# Design review: a minibinder against a putative SapC family protein

The starting design was a 66-residue minibinder that laid its third strand alongside a strand of its target, a putative SapC family protein from Streptomyces. All structures and binding effects described here came from computation, not experiment.

Target sequence, possibly a single domain: MTLPRTERHGAAQQLATLLGVEFPEAAVTYPIVFSQGPRGLTPCALLGLERGRNQYVTQNGEWRPHAYLPASVRAYPFFPVVEDDGEVRVHIDADYDGWSTVEGERLFEEDGSLTPLLTERVELLLECAREAMPTRDFVQELLRLDLLEQRTTTMARPGGATVGIGDIWVISEERLREIGADGSPADLLSLHLKGHLKLIHAHLVSLHNLTRLYGELFDG

Starting binder: MREKIEEVLQRFREKKPGWELLKLFLYKQKSDDPDKDLFSVVLFIRHKKTGEFEIYINLIEVDKNN

Co-folded model of the target and the binder:
């Protein structure tokens, strides 16, 4: 098995899934949004406003210097999927041409330990497995409290092409305020005690990165 | 501990007929519960006919010995 040496695999990627624990670091670089995945709404870093274009990958296939690299991107070619019972299955990108399951010997040393190349990926997968259910619990709490609102943002760029992304959700600051002002103090306390308020605020702050993404499309 | 690992293996056998276990690794994880240890049981598995490769991760909790 040959693991990738660059981030070219993400060059066309518009979204990267995020774990809740990644929010503080991801918020510095990316708008964090919620997008519909196979298992429901999932937090994601927004990587670009044009289909097929990742604004964080340079022409050389390198991720933008000093930008936090999402765990899901670092884990490539592995894709962890959380099952309904909390188990994590890890799939391999079918399009990855450096992968060979027939040569299983390259996955393990002769003593049965992991090869160095695989060890780094396993460590990321372990983090994904540990944090998958807490992240899912966070999204379920947002849904229970009706804190998510859908956004569709599209606009014509100079030259007529449409840019933006549809079918994303963000947290409503108004609804969050209503919980504190009108609602149940227990709900606000629960969000705080579970560490969910920290994630909510990181998400809200992250949306300021949208201005830079739009500007980059028009300034060239 | 051994009993919980066997439960993981039994679920694997039931959910994944036609797959073989290549290797099993056990990793201790950080736990927020002071009375319990958290472990990841990592299964490297291969489909017997196609050679397709997957990784299957289960989290288990084990009471700390008194």
């Amino acid at each position: 098995m040959t693991l990738p040496r660059t981030e070219r695999h993400g060059a066309a990627q518009q979204l990267a899934t995020l774990l809740g624990v990644e929010f503080p670091e991801a918020a510095v670089t990316y708008p964090i949004v919620f997008s519909q995945g196979p298992r429901g709404l999932t937090p994601c870093a927004l990587l670009g406003l044009e289909r097929g274009r990742n604004q964080y990958v340079t022409q050389n296939g390198e991720w933008r210097p000093h930008a936090y690299l999402p765990a899901s991107v670092r884990a490539y070619p592995f894709f962890p999927v959380v099952e309904d019972d909390g188990e994590v299955r890890v799939h391999i990108d079918a399009d990855y041409d450096g992968w060979s399951t027939v040569e299983g010997e390259r996955l393990f040393e002769e003593d049965g330990s992991l090869t160095p190349l695989l060890t780094e990926r396993v460590e990321l997968l372990l983090e994904c497995a540990r944090e998958a259910m807490p992240t899912r619990d966070f999204v379920q709490e947002l849904l229970r409290l009706d804190l998510l609102e859908q956004r569709t943002t599209t606009m014509a760029r100079p030259g007529g092409a449409t840019v933006g992304i549809g079918d994303i959700w963000v947290i409503s600051e108004e609804r969050l305020r209503e919980i504190g002002a009108d609602g149940s103090p227990a709900d606000l306390l629960s969000l705080h005690l579970k560490g969910h308020l920290k994630l909510i605020h990181a998400h809200l702050v992250s949306l300021h990165n949208l201005t830079r993404l739009y500007g980059e499309l028009f300034d060239g | 501990m051994r009993e919980k690992i066997e439960e993981v293996l039994q679920r694997f056998r039931e959910k994944k007929p036609g797959w073989e276990l290549l290797k099993l690794f056990l990793y201790k994880q950080k736990s927020d519960d002071p009375d319990k240890d958290l472990f990841s049981v990592v299964l490297f598995i291969r489909h017997k006919k196609t050679g397709e490769f997957e990784i299957y991760i289960n989290l288990i909790e084990v009471d700390k010995n008194n």

Binder I55 and I57 formed backbone hydrogen bonds with target V90 and V88, respectively, and their side chains lay among target F78, V90, L125 and A129. On one side, binder K23, F25 and F44 gathered around target F108. On the other, binder Y27, Q29, L38 and L59 met the target helix bearing V122, L126 and R130. Binder R11 and K15 formed salt bridges in the target's acidic D85/E87 patch, while binder K16 sat near target R89.

Each round mutated the template, the best design so far, and was compared with it.

## The binder's sheet and adjoining loop

Round 1 tested K23T in the first strand, where the lysine rested against target F108. The predicted consequence was weakened binding, and the mutation was dropped. The variant could not be placed reliably, but a short, branched threonine may lack the reach to cover that aromatic ring.

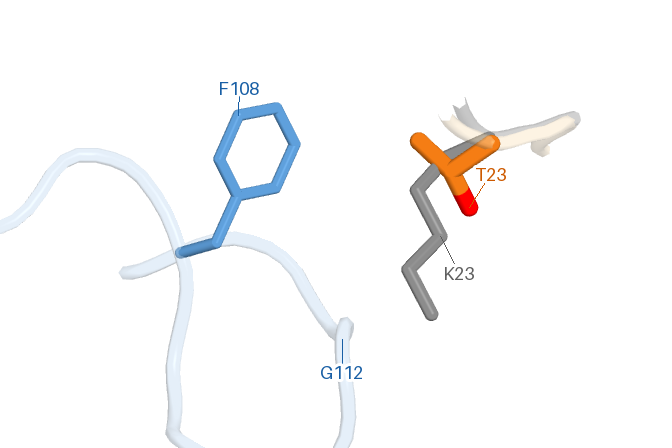
K23T near target F108 and G112, with the old side chain gray, the new one orange and target residues blue. These views use one predicted model apiece and draw its polar contacts as dashes; the description keeps to bonds found in a majority of the models.

Round 2 combined Y27G, Q29K and F53L. Y27 had touched target V122 and L126, Q29 target R130, and F53 target I92, W99 and L107. With these mutations, the binder was expected to bind less tightly, so the template stayed. The variant's position was uncertain. Losing aromatic packing and placing lysine near arginine were both plausible costs, but could not be separated.

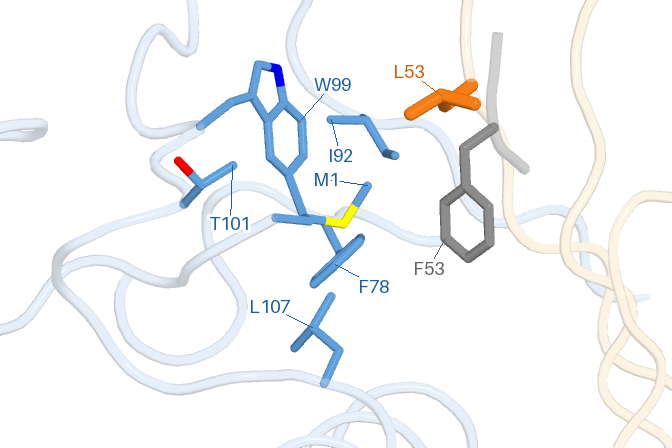
F53L among target residues including F78, I92, W99 and L107.

Round 3 made K30D at a loop position that only grazed target R130. Following this mutation, the modelled complex showed essentially unchanged binding, and the template was retained. The aspartate remained just as peripheral, which may explain why reversing the charge mattered little. Elsewhere, binder F25 lost contact with target S113, and binder F53 with target W99.

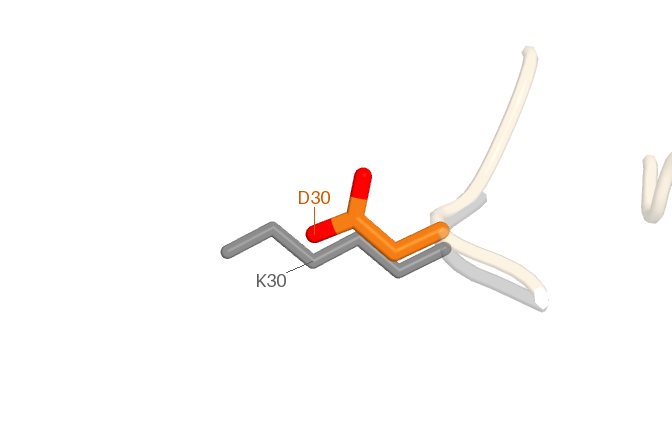
K30D, with no target residue close enough to be drawn.

## The paired strands and the target helix

Round 4 put E52F and E54I into the third strand. E52 had no lasting target contact, and E54 only brushed target R89, V90 and H91. Adding the pair was predicted to make binding weaker, and neither was kept. No dependable pose emerged, and the sparse original contacts did not explain the loss.

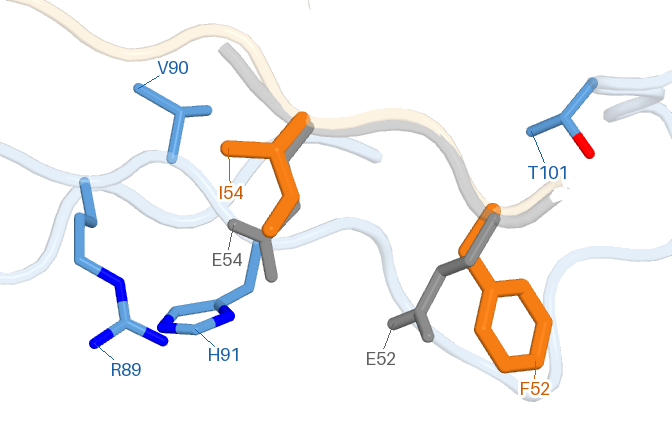
E54I and E52F laid onto the template's pose, beside target R89, V90, H91 and T101.

Round 5 paired K30P, at the fringe of target R130, with Y56S, whose tyrosine lay against target R89. In the model, these mutations appeared to leave the binder better at binding the target, and the variant became the template. P30 now rested on target R130, and S56 hydrogen-bonded to target E87. Binder E54 gained a hydrogen bond to target H91, while binder R11 lost its salt bridge to target E87. A stiffer loop or the new polar contacts could have helped, but neither mutation was tested alone.

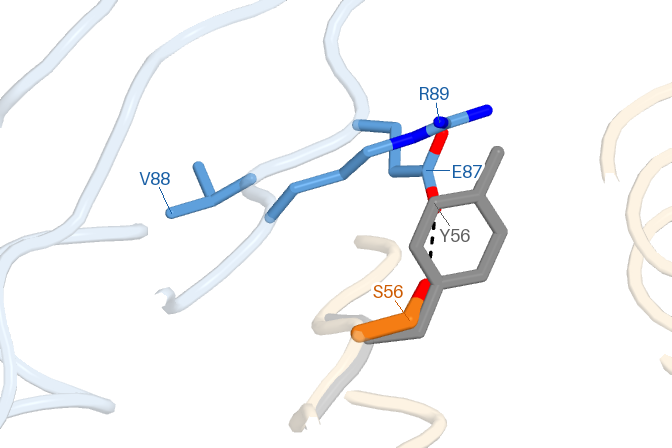
Y56S beside target E87, V88 and R89.

Round 6 tested I57R, replacing the isoleucine that paired with target V88 and nestled against target V90, L125 and A129. Introducing it sharply lowered the predicted affinity, and it was discarded. The complex could not be modelled with confidence. A long, charged side chain probably suited this nonpolar pocket poorly.

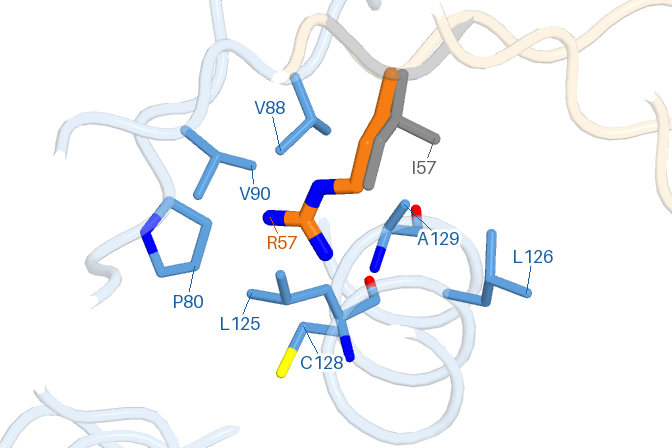
I57R laid onto the template's pose, among target residues including V88, V90, L125 and A129.

Round 7 combined K23W and Q29W. K23 had leaned on target F108, while Q29 touched and hydrogen-bonded to target R130. The computed consequence was greatly weakened binding, so the template stood. No reliable arrangement was found. Either bulky ring might have crowded its site, and the glutamine's hydrogen bond may have been lost.

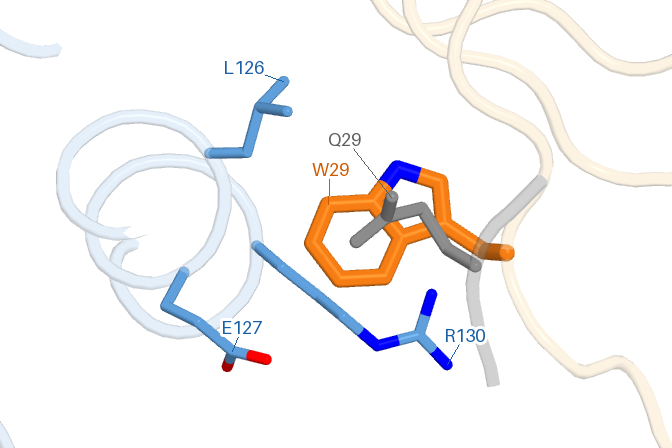
Q29W near target L126, E127 and R130.

Round 8 made Y27F and I57V, at positions touching target V122 and L126, and target V90, L125 and A129, respectively. With both, the binder was expected to bind less tightly, and they were set aside. F27 preserved the tyrosine's contacts. V57 kept its backbone hydrogen bond and still met target A129, which binder L59 now also reached, but lost target V90 and L125. An underfilled pocket was a likely cause, although Y27F could have contributed.

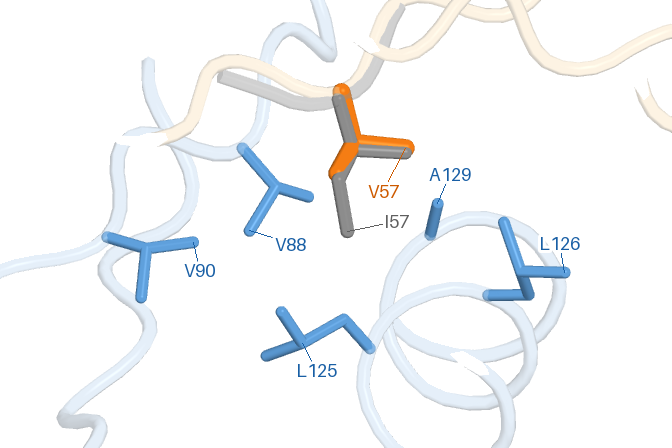
I57V with target V88, V90, L125, L126 and A129.

Round 9 tried L59V, shortening a third-strand residue that rested on target R130. Following the mutation, the complex showed about the same predicted binding, and leucine stayed. V59 made no persistent target contact, binder L22 picked up target F108, and binder E54 lost its hydrogen bond to target H91. The leucine's contact therefore seemed dispensable.

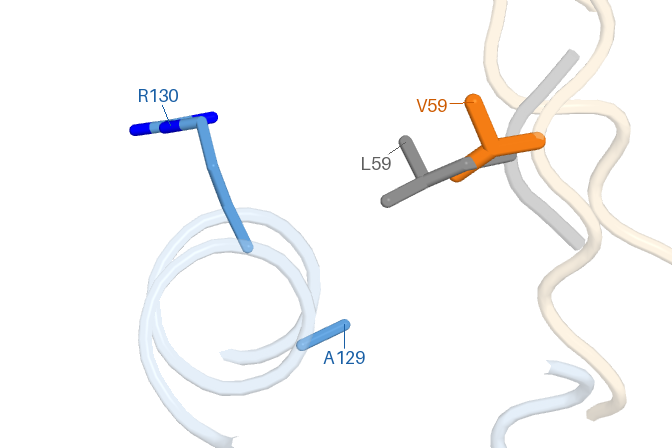
L59V near target A129 and R130.

## The charged rim and its neighbours

Round 10 made K16S in the loop after the binder's helix, where the lysine sat close to the likewise positive target R89. Adding it was predicted to make binding much tighter, and this variant became the template. S16 hydrogen-bonded to target R89. Exchanging charge repulsion for a small hydrogen-bond acceptor probably accounted for the gain.

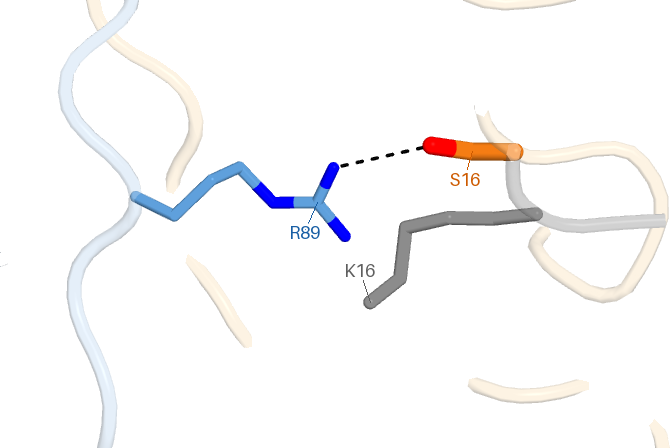
K16S beside target R89.

Round 11 combined R11D, K23E and L59E. In this template, R11 formed a salt bridge with target D85, K23 lay on target F108, and L59 touched target R130. In the model, the set appeared to leave the binder far worse at binding, and it was rejected. D11 put a negative charge near target D85, E23 still touched target F108, and E59 had no stable partner. Repulsion at the acidic patch may have contributed, but its share was not isolated.

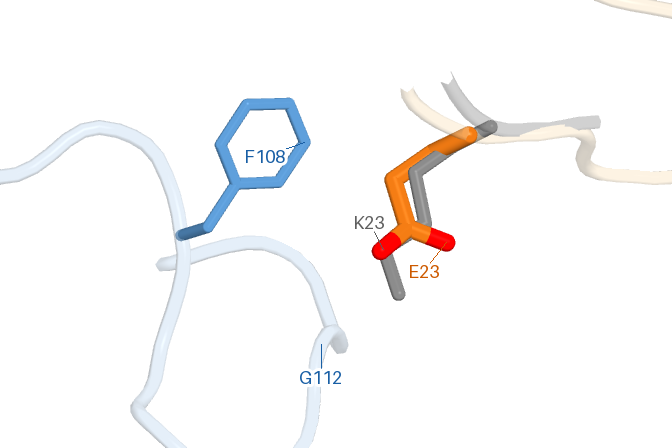
K23E near target F108 and G112.

Round 12 tested W19F at a first-strand position that only skimmed target R89. Introducing it kept the computed affinity about level, and the template was unchanged. F19 was similarly marginal, and binder E54 stopped packing against target H91. The size of the ring seemed to matter little here.

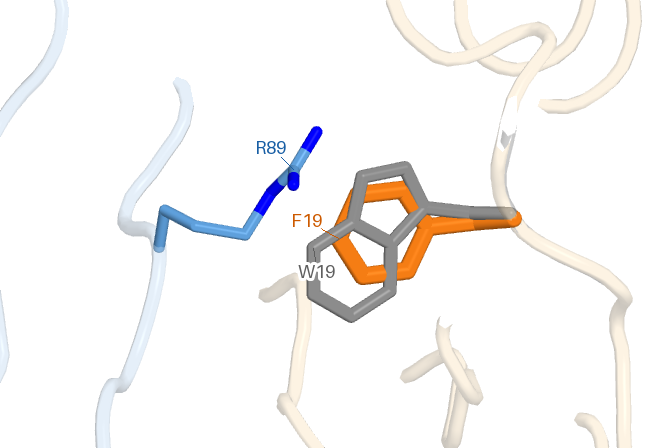
W19F beside target R89.

## The sheet face and its edges

Round 13 combined I57W and L59W. I57 had occupied the pocket formed by target V90, L125, L126 and A129, and L59 had met target R130. The predicted consequence was severely weakened binding, and both were dropped. The pose was unresolved. Overfilling the pocket would fit the earlier results at binder position 57, though L59W could not be excluded as a cause.

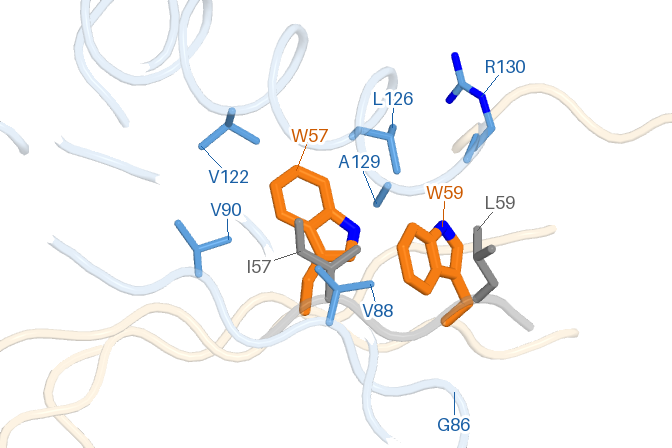
I57W and L59W among target residues including V88, V90, L126, A129 and R130.

Round 14 tried L59Y alone, again replacing the leucine against target R130. With it, the binder was expected to bind about as tightly, so it was not carried forward. Y59 hydrogen-bonded to the backbone of target R130. At the interface edge, that bond may simply have replaced one to water.

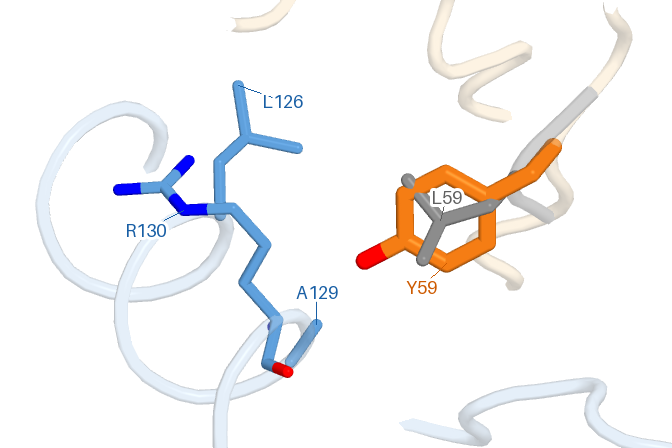
L59Y near target L126, A129 and R130.

Round 15 combined R11K, F25K and L38D. R11 had formed a salt bridge with target D85, F25 had covered target F108 and L114, and L38 had scarcely reached target R130. Following these mutations, the modelled complex showed improved binding, and the variant became the template. K11 and D38 held no steady contacts, and K25 only grazed target L114. Nearby, binder L22 gained contact with target F108, binder F44 reached target L107, and binder K23 hydrogen-bonded to the backbone of target G112. The mutated residues' own contacts did not explain the gain, though their neighbours may have settled more favorably.

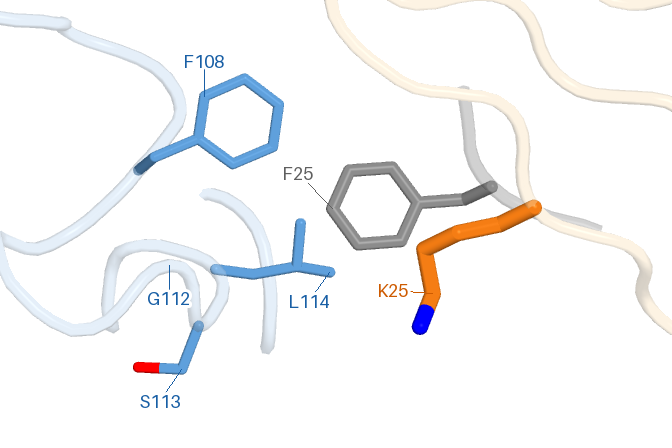
F25K with target F108, G112, S113 and L114.

## The interface as a whole

The best design came from round 15 and carried R11K, K16S, F25K, K30P, L38D and Y56S. It was predicted to bind far better than the start, with a confidently modelled interface.

Final binder: MREKIEEVLQKFREKSPGWELLKLKLYKQPSDDPDKDDFSVVLFIRHKKTGEFEISINLIEVDKNN

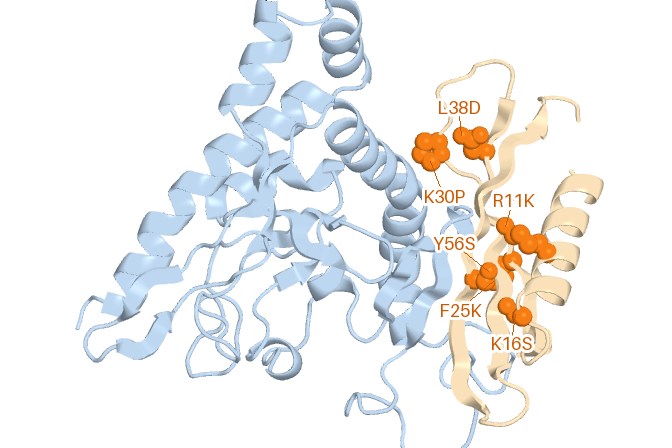
The whole final complex, with the target pale blue, the binder pale orange and side chains that differ from the start as orange spheres.

The predictions favored a binder strand paired with target V88 and V90, with binder I55 and I57 filling the adjoining nonpolar surface. Position 57 appeared to need isoleucine's size and character, since every variant carrying a charged, smaller or larger residue there fared worse, although only arginine was tested alone. Binder Y27, F44 and F53 supplied the surrounding aromatic packing, and lysine remained the preferred residue at binder position 23, against target F108.

At the rim, the clearest preference was for a small, neutral hydrogen-bonding residue at binder position 16, facing target R89. The favored design also matched binder K15 with target D85 and E87, binder E54 with target R89 and H91, binder S56 with target E87, and binder Q29 and P30 with target R130. Binder positions 19 and 59 tolerated the single substitutions tried, and position 25 did not require a ring. The predictions argued against like charges near target R89 or D85, against disturbing binder I57, and against adding tryptophans at the established contacts where they were tried.